User: How can a nanobody grip a surface where greasy methionine and leucine side chains lie among charged groups and backbone that needs hydrogen bonds? The target is a DUF4232 domain-containing protein from Embleya, possibly just one domain.

Target: MTTPNASARPVGCPESGLRITAEEPDAAMGLRATSLTMVNCGDTTRTVTGYPGIRVLDAEQAALDVEIEPGAASILTMENFQAEPRPVTLRPGERAISAVAWRNTVTDGAGAARNGRYLDVAPLPGQSRQQIAIPGGIDLGNTRRLGMGPWHTAG

Starting nanobody: QVQLQESGGGLVQAGGSLRLSCAASGTVSKIIVQGWYRQAPGKERELVAGIFVDGGTNYADSVKSRFTISRDNAKNTVYLQMNSLKPEDTAVYYCAAVTSTGRLNQYWGQGTQVTVSS

Reply: It has to bury the oily groups without stranding the polar ones. All structures and binding effects here are computed, not measured. Numbering runs sequentially along each chain rather than following an antibody scheme.

User: What does G35L/G50W/Q106L do to the nanobody?

Reply: It is predicted to bind far worse, with no reliable pose. Gly35 in CDR1 and Gly50 in CDR2 originally graze target Met29, while Gln106 in CDR3 meets target Ala28. Replacing the glycines may crowd the methionine. The starting design remains our template, the base for further swaps.

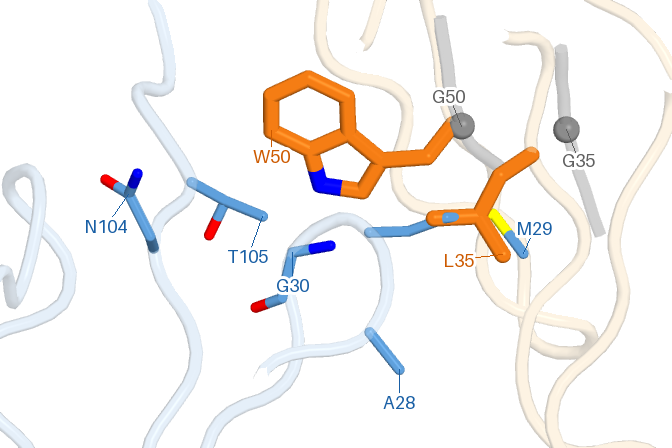
G50W and G35L overlaid on the template's pose, with old side chains gray, new ones orange, and target Ala28, Met29 and Gly30 blue. These views use one predicted model apiece and draw its polar contacts as dashes; the description keeps to bonds found in a majority of the models.

User: And G50T/D54E/V98I?

Reply: The predicted effect is negative. Thr50 presses on target Met29, Glu54 keeps CDR2's salt bridge to target Arg103, and Ile98 in CDR3 still covers target Ala28 and Met29. However, binder Phe52 loses target Gly30, perhaps displaced by the added bulk.

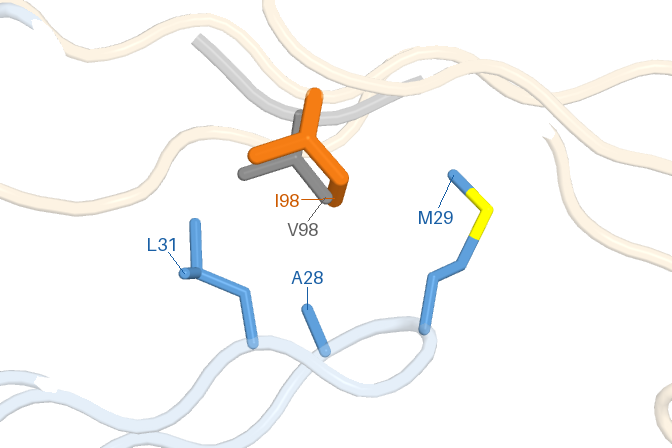
V98I beside target Ala28, Met29 and Leu31.

User: What about F52S/V98I?

Reply: Predicted binding is much worse, and no dependable pose emerges. Serine removes the CDR2 ring that lies against target Gly30, Leu31 and Arg103, a plausible cause, though Ile98 may contribute.

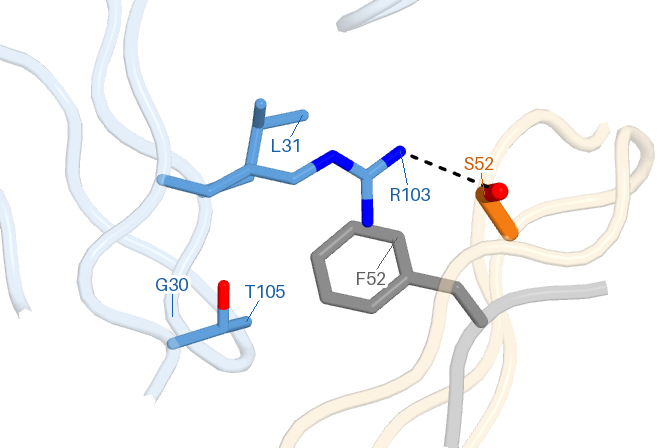
F52S with target Gly30, Leu31 and Arg103.

User: How does I32V/Q34M fare?

Reply: Predicted binding is about the same. In CDR1, valine keeps isoleucine's contact with target Leu31, and methionine only brushes target Met29, as glutamine does. The template stays.

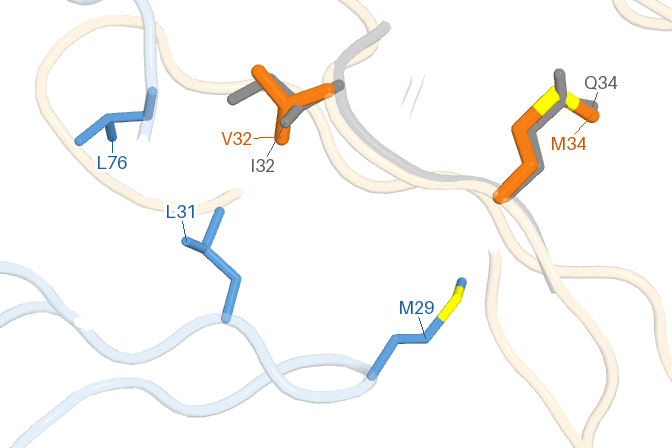
I32V and Q34M near target Met29, Leu31 and Leu76.

User: And A97M/V98I?

Reply: The predicted effect is neutral, so neither swap is kept. Both CDR3 positions hold their contacts, 97 skimming target Met29 and 98 covering it and Ala28. Binder Asn58 gains target Gly30 and a hydrogen bond to target Asn104's backbone, while binder Leu104 loses target Ala33. Ile98 looks tolerable, which casts suspicion on its earlier companions.

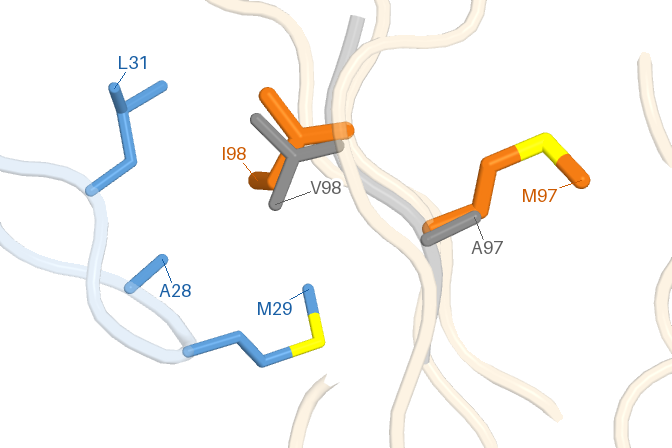
V98I and A97M by target Ala28, Met29 and Leu31.

User: What happens with F52R/T57H/S100I?

Reply: This variant is predicted to bind far worse and cannot be placed reliably. It replaces the Phe52 ring, Thr57 near target Thr105, and CDR3's Ser100, which touches target Met78 and hydrogen-bonds to target Thr77's backbone. Losing the ring is again a suspect.

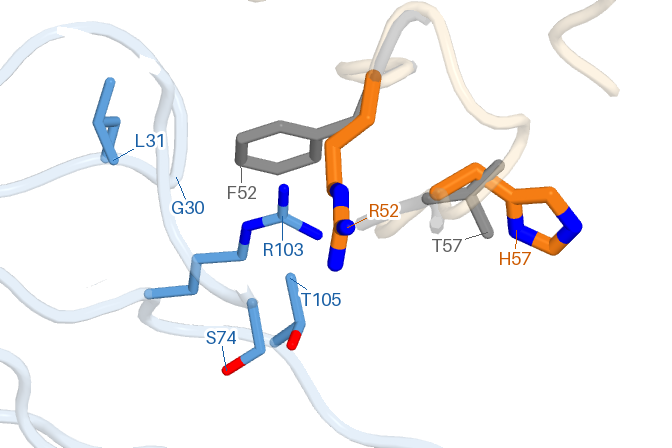
F52R and T57H overlaid on the template's pose, near target Leu31, Arg103 and Thr105.

User: What about just G35L/Q106L?

Reply: The predicted effect is strongly negative, again without a trustworthy pose, so the damage does not require Trp50. Leu35 may crowd target Met29, but its effect cannot be separated from replacing Gln106 against target Ala28.

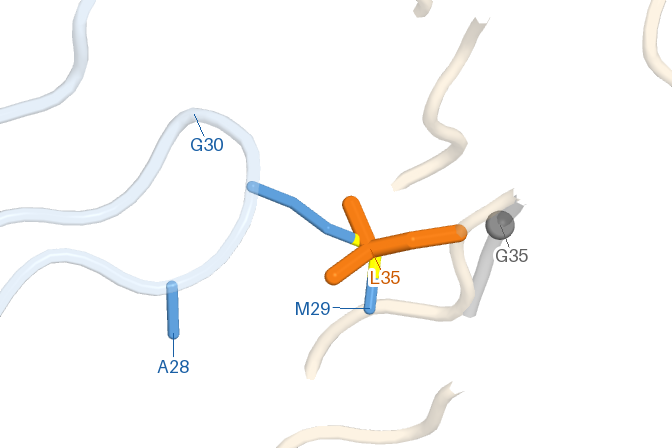
G35L overlaid on the template's pose, beside target Ala28, Met29 and Gly30.

User: And F52L/D54S?

Reply: It is predicted to bind worse. Leu52 keeps target Arg103 and reaches Ile75 but gives up Gly30 and Leu31. Uncharged Ser54 loses the salt bridge. Either loss could matter.

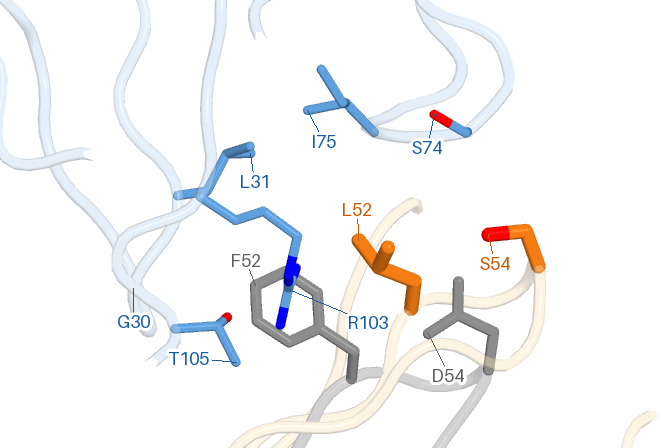
F52L and D54S with target Gly30, Leu31, Ile75 and Arg103.

User: What does G35K/V98A/L104V do?

Reply: Predicted binding is far worse, with no convincing pose. Lysine brings bulk and charge near target Met29. The other swaps shorten Val98, originally on target Ala28 and Met29, and CDR3's Leu104, originally on target Asp26, Leu31 and Ala33. Crowding and lost packing are both plausible.

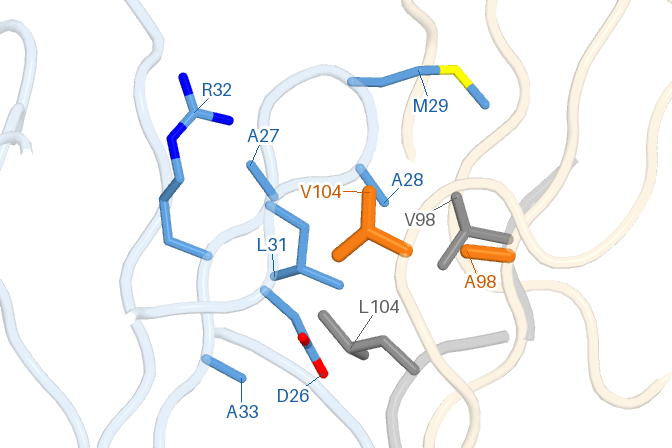
L104V and V98A overlaid on the template's pose, near target Asp26, Ala28, Met29 and Leu31.

User: How about S100A/T101R?

Reply: This pair is predicted to bind better and enters the template. Ala100 keeps target Met78 but gives up serine's hydrogen bond. Arg101 grazes that methionine, whereas threonine has no lasting contact, and binder Asn58 gains a hydrogen bond to target Asn104's backbone. These contacts do not clearly explain the gain.

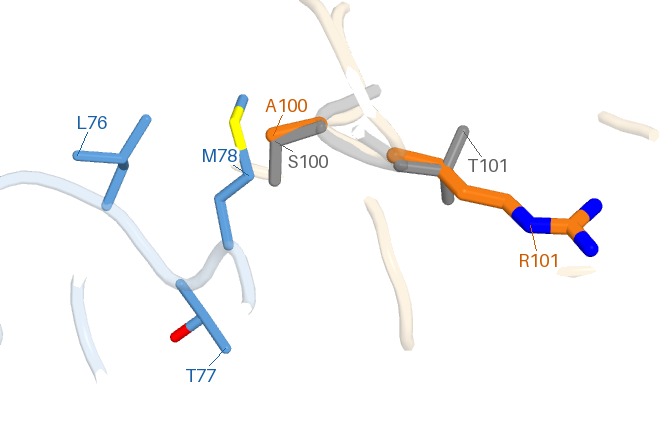
S100A and T101R beside target Leu76, Thr77 and Met78.

User: And G56A/T57K/L104G?

Reply: The predicted effect is negative. In CDR2, Ala56 settles more firmly on target Thr105 and position 57 stays peripheral. Gly104 loses leucine's contacts with target Asp26, Ala28, Leu31 and Ala33, probably the main cost.

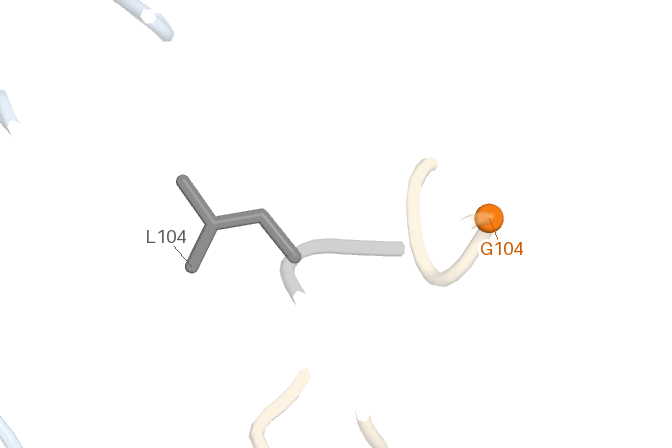
L104G with the old binder overlaid on the new pose and no target residue close enough to draw.

User: What comes of I32N/A100Y?

Reply: The predicted effect is positive, and both swaps join the template. Asn32 leaves target Leu31, keeps Leu76 and hydrogen-bonds to Thr77's backbone. Tyr100 extends beyond target Met78 to Ala33 and Leu76. Binder Leu104 gains a backbone hydrogen bond to target Asp26, while binder Asn58 loses its bond. An amide pairing with backbone and a ring covering oily surface may both help.

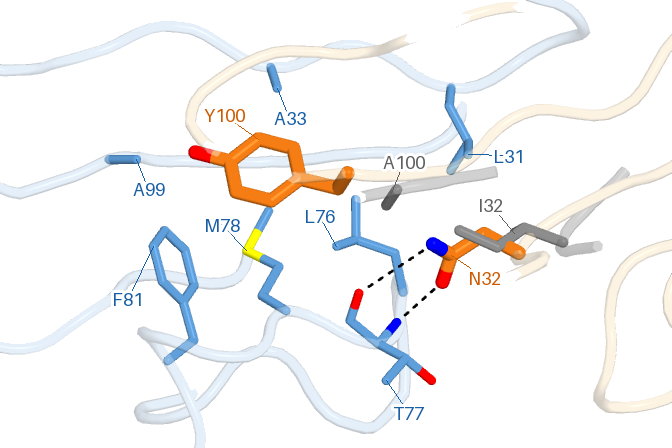
A100Y and I32N among target Ala33, Leu76, Thr77 and Met78.

User: And N32H/V98P?

Reply: It is predicted to bind far worse, although both positions keep their partners. Binder Tyr100 loses target Leu76, binder Asn58 trades target Thr105 for Gly30 and Asn104, and binder Leu104 gains target Ala28. That hardly explains the drop. Proline, rigid and lacking a backbone NH, may distort CDR3.

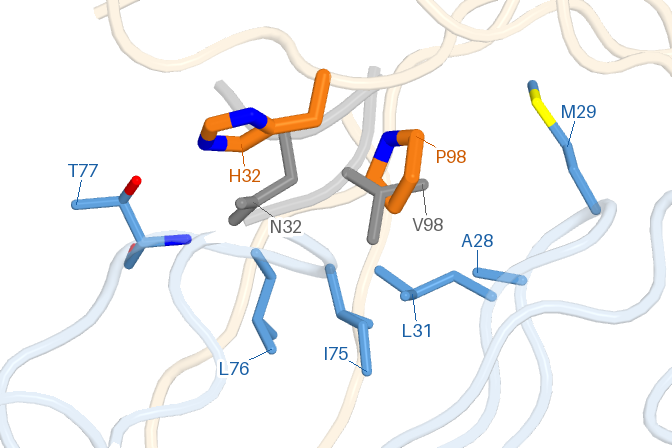
N32H and V98P with target Ala28, Met29, Leu76 and Thr77.

User: What about A96T/L104F?

Reply: Predicted binding is essentially unchanged, and the template stays. Thr96 in CDR3 meets target Met29 more fully than alanine, Phe104 adds target Ala28 and Leu76, and binder Asp54 pairs with target Arg145. Losses may offset this: framework Tyr37's hydrogen bond and Leu47's packing, both with target Met29, and binder Arg103's salt bridge to target Asp26.

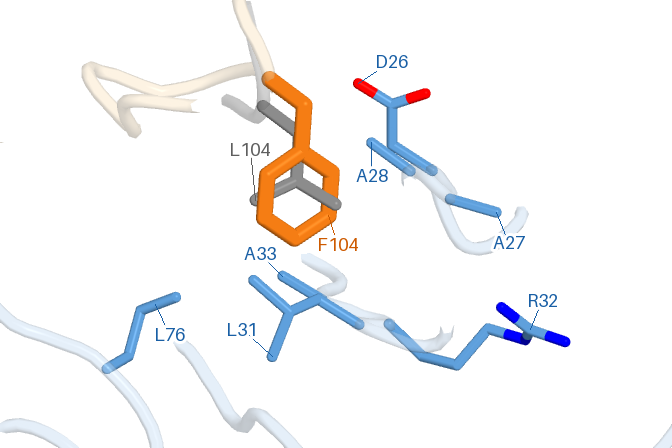
L104F near target Asp26, Ala28, Leu31 and Leu76.

User: How does V53K/N58M/Q106T fare?

Reply: It is predicted to bind better and becomes the template. In CDR2, Lys53 hydrogen-bonds to target Thr77, where valine has no stable partner, and Met58 keeps target Thr105 while adding Met29 and Gly30. Thr106 brushes target Ala28 but no longer Met29, and binder Leu104 gains that alanine. The long, flexible CDR2 side chains may help through reach, though no swap is isolated.

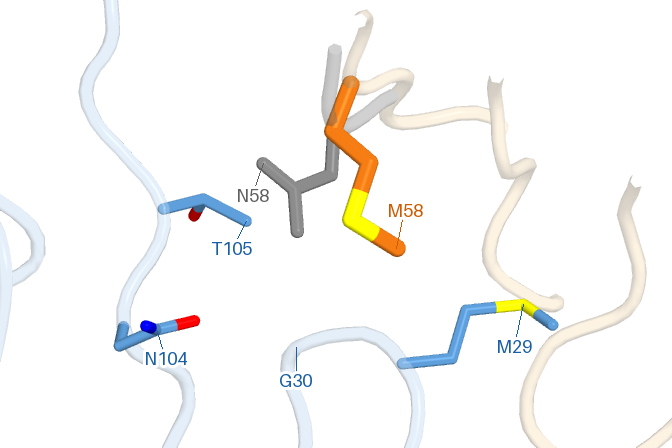
N58M with target Met29, Gly30, Asn104 and Thr105.

User: Which design is best overall?

Reply: The one carrying I32N/V53K/N58M/S100Y/T101R/Q106T. It has a confidently modelled interface and is predicted to bind far better than the start.

Its sequence: QVQLQESGGGLVQAGGSLRLSCAASGTVSKINVQGWYRQAPGKERELVAGIFKDGGTMYADSVKSRFTISRDNAKNTVYLQMNSLKPEDTAVYYCAAVTYRGRLNTYWGQGTQVTVSS

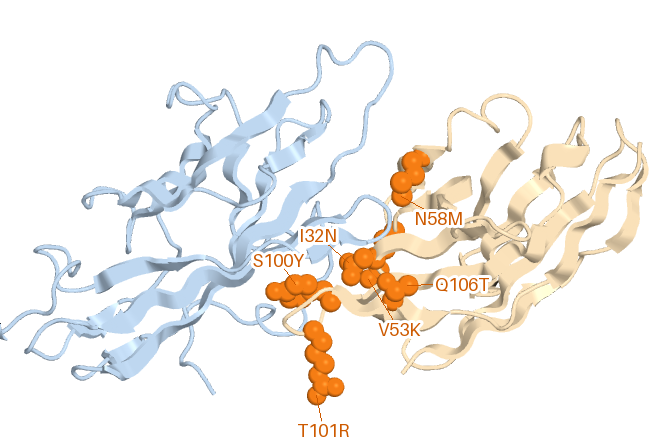
The final complex, with target pale blue, binder pale orange and changed side chains as orange spheres.

User: What does this target want from a binder?

Reply: The predictions favor a hydrophobic cradle for target Met29, built from binder Val33, Tyr37, Leu47 and Met58, with Val98 alongside. They favor aromatic rings at binder 52, over target Gly30 and Leu31, and at 100, over target Leu76, Met78 and Phe81, plus leucine or phenylalanine at binder 104.

Around that core, they favor hydrogen bonds from binder Asn32 and Lys53 to target Thr77, and salt bridges from binder Asp54 to target Arg103 and from binder Arg103 to target Asp26.

Because the swaps come in groups, the cautions are inferences: avoid enlarging binder Gly35 or Gly50, removing the ring at 52, shrinking 104 or placing proline at 98.